# Reading a minibinder interface on an alkyl hydroperoxide reductase subunit C/thiol-specific antioxidant domain protein

The starting design was a helical minibinder of 67 residues. It rested its second and third helices, and the loop between them, against the C-terminal tail and nearby loops of its target, an alkyl hydroperoxide reductase subunit C/thiol-specific antioxidant domain-containing protein from Bdellovibrionales. All structures and binding outcomes here were computed, not measured.

Target sequence: MYRNMQRAAILFLTTFAFTASTWAYESVKSYQENPSSLKVLVFLSKNCPCSRSHVDHLNGLSQKYPNIAFYGVITDFFDKDSEPEIKAYFDSQNFKFPLIKDSEQMLVKKYGALKTPFSVIVQNQSSQEQVLYEGGVSDDHDFPSSTKHYLEENLAALAQGKDPIYKVGKSLGCYIRRF

Starting design: QFNHVTREEFLETLKEFAQQAEDLGLDSAYDQIMEIIDELENNPEHFSEGVMVYELNWWQWYLKLYQ

Predicted starting complex, target first:
């Protein structure tokens, strides 16, 4: 309902706002135009326990690396849930980074995402992108059971000016519906 | 509805769903189910019981929409 450009104007008018959350998802275009030198996409789904078990870890990473643009990509739009049900779930999960409504599966197709959680590290140089990493967030369906933290280990290396440790990680979890 | 499956049962049921998708002319569903079968045959350790149950319940629901 509300758009990002309305948020500055809404600050003046919010004295009359109801308690309902605004629809705050970023666009695919907004992600593409973000000039950050490093961007992270994580593909997520509502009904996937694998995806859900990684949310707290992802929030921690986004806060640890505030100079990296994190985006969650919502993949549920060809599943059986309605858009309000999808929104209610993601609003309830306390994500510390913006979420993208990928209802046309543009990002799913561009990066070849098959499962959730799936992560991509993108390097941006003069509006040209290079994929530095694609794969799982960790090596387990359940984050507390994981022993390799692909995304975290790569970000730590990149933060030290090093090459990523992994270029491709094991991809586990629930399949994204692609239609 | 499925509650527990072995990997063997998962594979056999996916083959049945792939045949149903083919019979219904659901090319994208057929292709996606065949991708799962291929991964299961090459990397069975990628599949927890929870993932297998979820996939079977989802495809059973989806295919019923077209029957």
């Amino acid at each position: 309902m509300y758009r990002n450009m309305q948020r500055a104007a809404i600050l003046f008018l919010t004295t009359f706002a109801f308690t309902a959350s605004t629809w705050a998802y970023e666009s695919v275009k907004s992600y593409q135009e973000n000039p950050s030198s490093l961007k992270v996409l994580v593909f997520l789904s509502k009904n996937c326990p694998c995806s859900r078990s990684h949310v707290d870890h992802l929030n921690g990473l986004s806060q640890k690396y505030p100079n990296i643009a994190f985006y969650g990509v919502i993949t549920d739009f060809f599943d059986k849930d309605s858009e309000p049900e999808i929104k209610a779930y993601f609003d309830s999960q306390n994500f510390k980074f913006p979420l993208i409504k990928d209802s046309e599966q543009m990002l799913v197709k561009k990066y070849g995402a098959l499962k959730t959680p799936f992560s991509v590290i993108v390097q941006n140089q003069s509006s040209q992108e290079q994929v530095l990493y694609e794969g799982g967030v960790s090596d387990d369906h359940d984050f507390p059971s994981s022993t390799k933290h692909y995304l975290e280990e790569n970000l730590a290396a990149l933060a030290q000016g090093k090459d990523p440790i992994y270029k491709v990680g094991k991809s586990l979890g629930c399949y994204i519906r692609r239609f | 509805q499925f509650n527990h499956v072995t990997r063997e049962e998962f594979l056999e049921t996916l083959k049945e769903f792939a045949q149903q998708a083919e019979d219904l002319g659901l090319d994208s569903a057929y292709d996606q189910i065949m991708e799962i079968i291929d991964e299961l045959e090459n990397n069975p350790e990628h599949f927890s019981e929870g993932v297998m149950v979820y996939e079977l319940n989802w495809w059973q629901w989806y295919l019923k929409l077209y029957q």

The binder's helix 2 ran along target Tyr175, Arg178 and Phe179, with its Glu39 reaching target Lys115. The connecting loop met target His141, Lys170 and Leu172. Helix 3 presented aromatic side chains to the tail and to target Asn47, Asp79 and Lys80, while its Glu55 paired with target Arg177.

Every substitution below was made in the binder, and each mutant was built from and compared with the running best.

## Ile36Tyr

Ile36Tyr was computed to be strongly unfavorable. In helix 2, isoleucine had packed against target Tyr175. Tyrosine did so too and added a hydrogen bond to target Arg177, but binder Trp58 lost its packing on target Asp79. The larger ring may have disturbed its neighbors, though the contacts hardly account for so large a penalty.

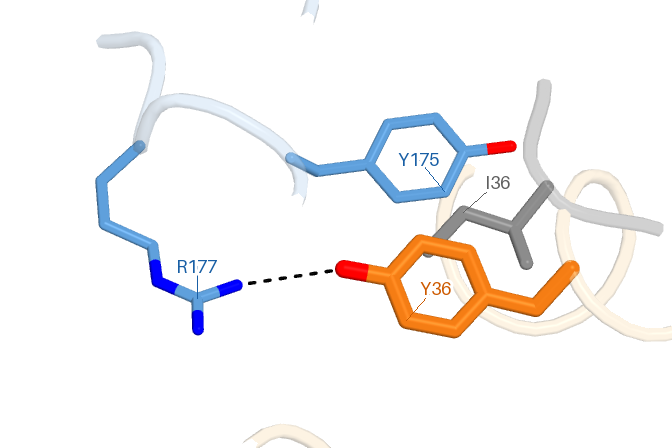
Ile36Tyr beside target Tyr175 and Arg177, with the old side chain gray, the new one orange and target residues blue. Throughout, dashed lines are the polar contacts of just the one model drawn; the text goes by what most predictions agree on, which may be fewer bonds.

## Glu35Tyr + Phe47Tyr + Val51Ile + Glu55Lys

This combination was computed to be highly unfavorable, and the mutant could not be placed reliably on the target. Previously, binder Glu35 and Glu55 had formed salt bridges with target Arg178 and Arg177, while Phe47 and Val51 had touched target Tyr175 and Gly173, respectively. Removing acids and bringing a lysine toward an arginine-bearing tail plausibly spoiled the charge match, but no single substitution could be blamed.

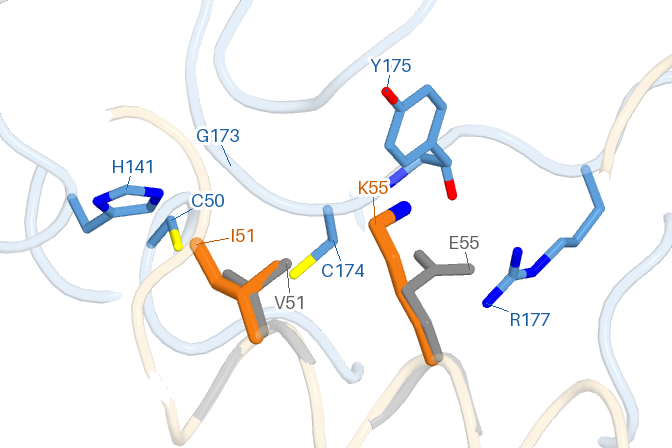
Glu55Lys and Val51Ile, laid onto the earlier pose, near target Gly173, Cys174, Tyr175 and Arg177.

## Ser28Val

Ser28Val was computed to be neutral and was not kept. Valine preserved this helix 2 position's packing on target Phe179 but, lacking a hydroxyl, gave up the hydrogen bond to the backbone of target Arg178. That bond appeared dispensable.

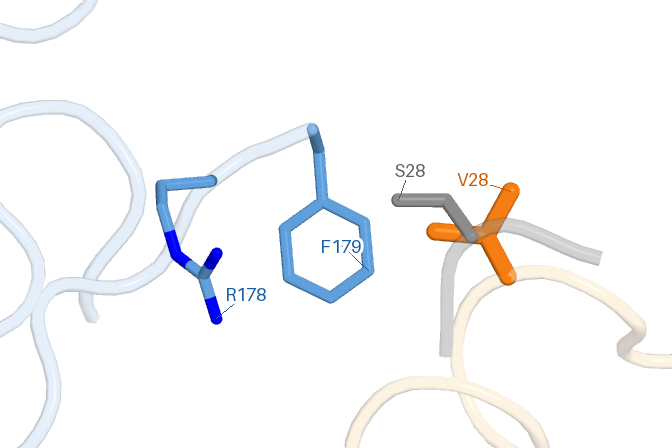
Ser28Val next to target Arg178 and Phe179.

## Ala29Leu + Gln32Glu + Glu55Val + Trp58Tyr

Together, these substitutions were computed to be unfavorable, and the binder adopted a different pose. Glu55 and Trp58 had held the target's tail, but Val55 lay on target Pro49, and Tyr58 sat among target residues 46–49, Arg52 and Tyr89. Position 32 moved from target Arg178 to Cys174 and the Tyr175 backbone, while position 29 grazed target Asn47 instead of Phe179. Losing the Glu55 salt bridge may have helped release the original pose.

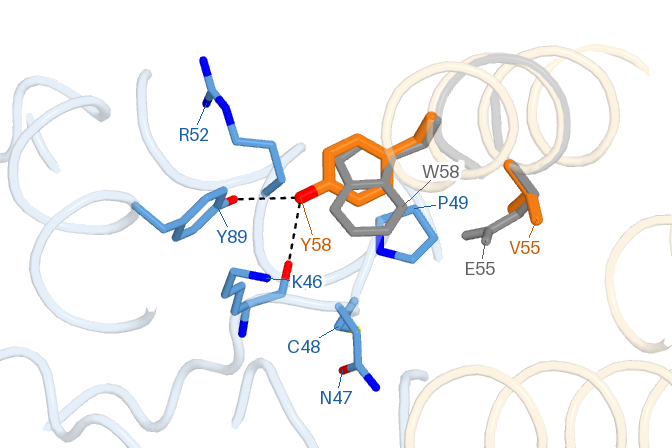
Trp58Tyr and Glu55Val near target Asn47, Pro49, Arg52 and Tyr89, with the old binder laid onto the new pose.

## Tyr62Arg

The effect of Tyr62Arg was computed to be unfavorable. The tyrosine, late in helix 3, had packed on target Phe179, whereas arginine found no stable partner. Binder Ser28, Gln32 and Trp58 also lost some packing. An aromatic ring probably suited the terminal phenylalanine better than a flexible, charged chain did.

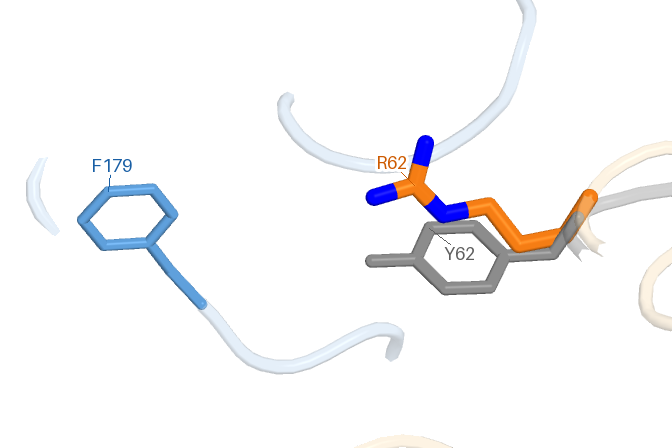
Tyr62Arg beside target Phe179.

## Trp58Phe

Trp58Phe was computed to be favorable and became the running best. Phenylalanine retained the packing on target Asp79, Arg177 and Phe179 without tryptophan's hydrogen bond to Asp79, and binder Tyr54 gained packing on target Arg177. The smaller ring may have let helix 3 settle more comfortably, making fit worth more than the hydrogen bond.

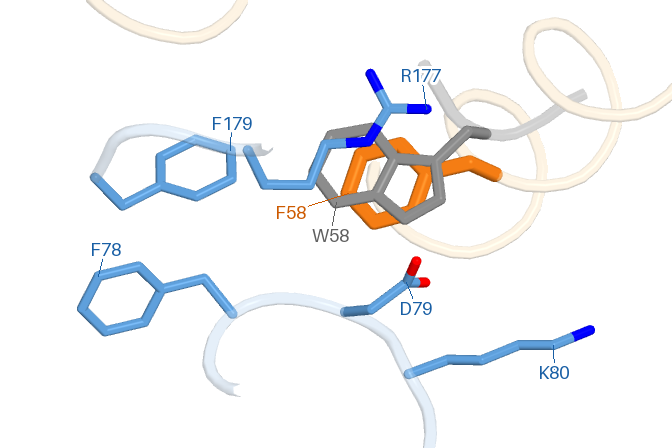
Trp58Phe among target Asp79, Lys80, Arg177 and Phe179.

## Ser48His

Ser48His, in the connecting loop, was computed to be favorable and was carried forward alongside Phe58. Like serine, histidine touched target His141, but it also hydrogen-bonded to target Asp142. Around target Tyr175, binder Glu39, Val51 and Met52 gained packing while Glu35 and Phe47 lost it, and binder Tyr54 slipped off target Cys174. The benefit could have come from the longer polar side chain or from this resettling.

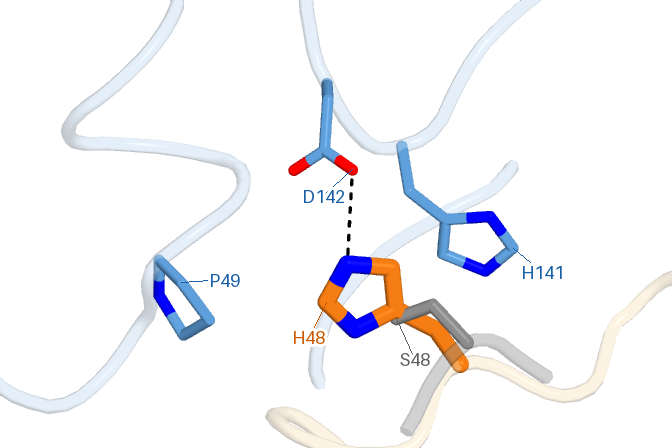
Ser48His near target His141 and Asp142.

## Phe17Tyr + Ser28Lys + Leu40Phe + His46Asn

This mutant was computed to be strongly unfavorable, and its pose shifted. Lys28 formed a salt bridge with target Glu134, away from Arg178 and Phe179, where serine had been. Asn46 lost histidine's contacts with target His141 and Leu172, Phe40 lost leucine's slight touch on target Tyr175, and position 17 remained off the interface. Binder His48 also let go of target Asp142. The new salt bridge apparently could not offset these losses, whichever substitution caused them.

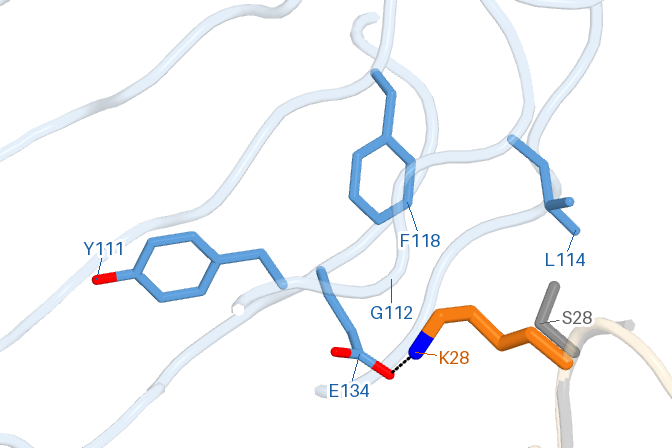
Ser28Lys near target Leu114, Phe118 and Glu134, with the old binder laid onto the new pose.

## Met34Glu + His46Asn + His48Asn + Trp59Phe

This set was computed to be favorable, and all its substitutions joined the running best. In the loop, Asn46 kept the backbone hydrogen bond to target His141 and the packing on Leu172, and added a hydrogen bond to target Lys170. Asn48 still touched target His141 but no longer bonded to Asp142. In helix 3, Phe59 packed on target Arg177 as well as Phe179, while position 34 had no lasting target contact before or after.

Nearby, binder Ser28 and Gln32 released target Arg178, Gln32 turned to target Tyr175 and the Ile176 backbone, and binder Ala29 met target Phe179. The credit belonged to the group, although the result showed that Asn46 could be accommodated despite its presence in the previous mutant.

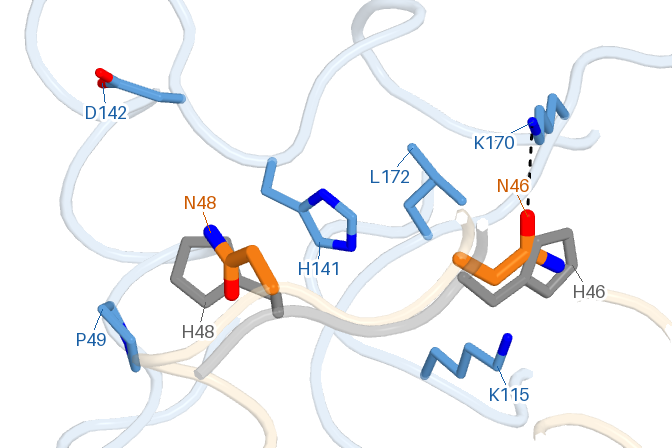
His46Asn and His48Asn near target His141, Asp142, Lys170 and Leu172.

## Phe58Trp

Restoring tryptophan with Phe58Trp was computed to be strongly unfavorable. The indole regained its hydrogen bond to target Asp79 but lost the packing on it. Binder Gln32 abandoned target Tyr175, Ile176 and Arg177 and returned, with Ser28, to target Arg178. Phenylalanine had now been preferred in both backgrounds, suggesting that the bulkier ring seated the tail less well.

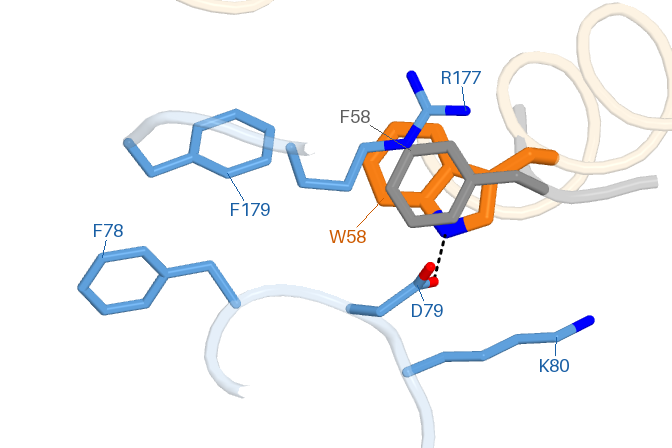
Phe58Trp among target Asp79, Lys80, Arg177 and Phe179.

## Ile36Val + Phe47Tyr + Tyr54Glu + Glu55Arg

These changes were computed to be highly unfavorable and produced a different pose. Val36 still packed on target Tyr175, and Tyr47 hydrogen-bonded to it where phenylalanine had packed. Glu54, however, touched only target Leu172, having lost tyrosine's contacts with target Asn47, Asp79, Cys174 and Arg177. Arg55 bonded to the target's Gly173 backbone, but it lacked the salt bridge to Arg177 and lay near the like charge of Lys115. Charge reversal and loss of the ring were both plausible causes.

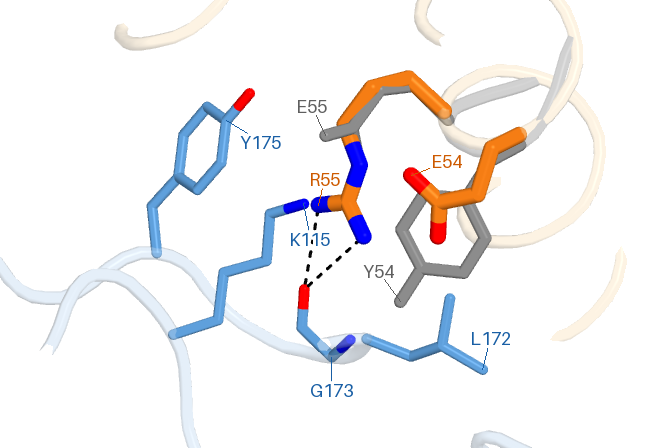
Tyr54Glu and Glu55Arg near target Lys115, Leu172, Gly173 and Tyr175, with the old binder laid onto the new pose.

## Asn48His

Asn48His was computed to make essentially no difference, so asparagine stayed. Histidine kept the contact with target His141 and recovered the hydrogen bond to Asp142. Meanwhile, binder Glu35 lost its salt bridge to target Arg178, Phe47 left target Tyr175, and Val51 traded target Gly173 for Pro49. Gains and losses may have canceled, and the earlier group's advantage probably arose outside position 48.

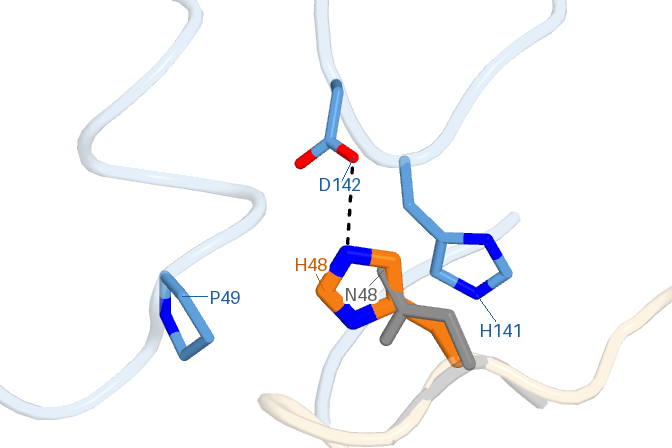
Asn48His near target Pro49, His141 and Asp142.

## Tyr54His

Tyr54His was computed to be strongly unfavorable. Histidine still packed on target Asn47 and Cys174, but it hydrogen-bonded to target Arg177 instead of packing on it and lost the bond to Asp79. Binder Phe59 and Trp61 also lost packing on target Arg177 and Asp79, respectively. The shorter ring probably could not span the distance from the tail to the Asp79 loop.

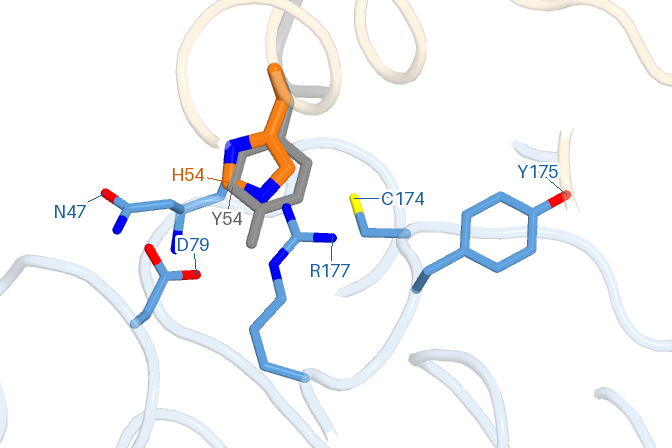
Tyr54His among target Asn47, Asp79, Cys174 and Arg177.

## Glu55Tyr

On its own, Glu55Tyr was computed to be highly unfavorable, leaving no trustworthy pose. Glutamate had packed on target Tyr175, hydrogen-bonded to its backbone and formed a salt bridge with target Arg177. A bulky, neutral ring was unlikely to do all of that. Every mutant replacing Glu55 had lost the original pose, and this one isolated the position.

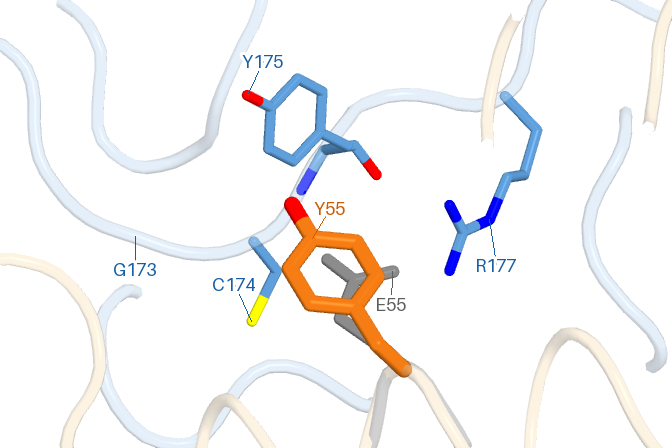
Glu55Tyr, laid onto the earlier pose, near target Tyr175 and Arg177.

## Glu39Met

Glu39Met was computed to be strongly unfavorable, with the binder settling into another pose. From helix 2, glutamate had formed a salt bridge with target Lys115 and a hydrogen bond with Tyr175. Methionine merely packed on the tyrosine, suggesting that the carboxylate had helped fix the binder's orientation.

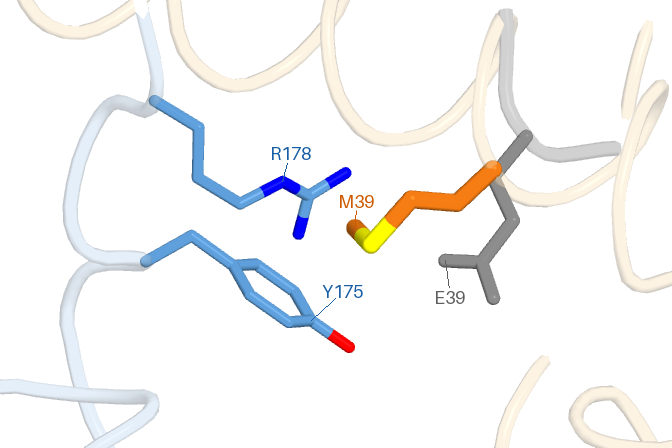
Glu39Met near target Tyr175 and Arg178, with the old binder laid onto the new pose.

## The final design

The best design overall differed from the start by Met34Glu + His46Asn + Ser48Asn + Trp58Phe + Trp59Phe. It was computed to be far more favorable than the starting design, and its interface was predicted with confidence.

Final design: QFNHVTREEFLETLKEFAQQAEDLGLDSAYDQIEEIIDELENNPENFNEGVMVYELNFFQWYLKLYQ

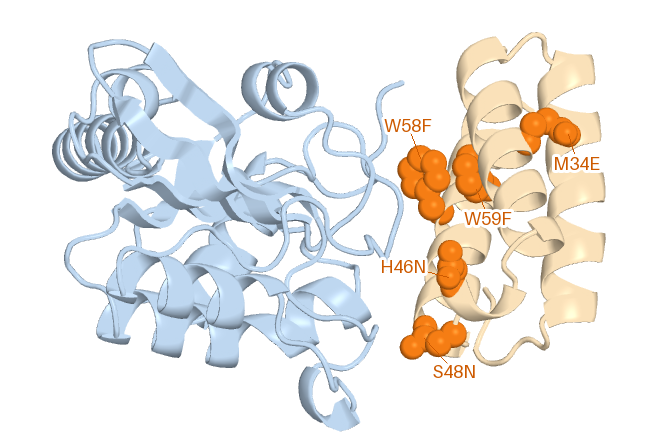
The final complex, with the target pale blue, the binder pale orange and the side chains that differ from the start as orange spheres.

## What this target wants from a binder

The predictions favored a binder that gripped the tail from target Tyr175 to Phe179 with well-placed acids and suitably sized rings. Binder Glu55 served target Arg177 and the Tyr175 backbone, and Glu39 served target Lys115 and the Tyr175 side chain. Tyrosine at binder position 54 linked the tail to target Asp79, phenylalanine suited position 58, and Tyr62 covered target Phe179.

Asn46 and Phe59 fitted well in the models but were never tested alone. There was more latitude at binder position 48, where histidine and asparagine were comparable, and at position 28, where valine matched serine in the starting design.

The predictions argued against replacing Glu39 or Glu55, shortening Tyr54, putting arginine at 62, or using the bulkier tyrosine at 36 or tryptophan at 58. An added hydrogen bond was no guarantee of better predicted binding when the surrounding packing suffered.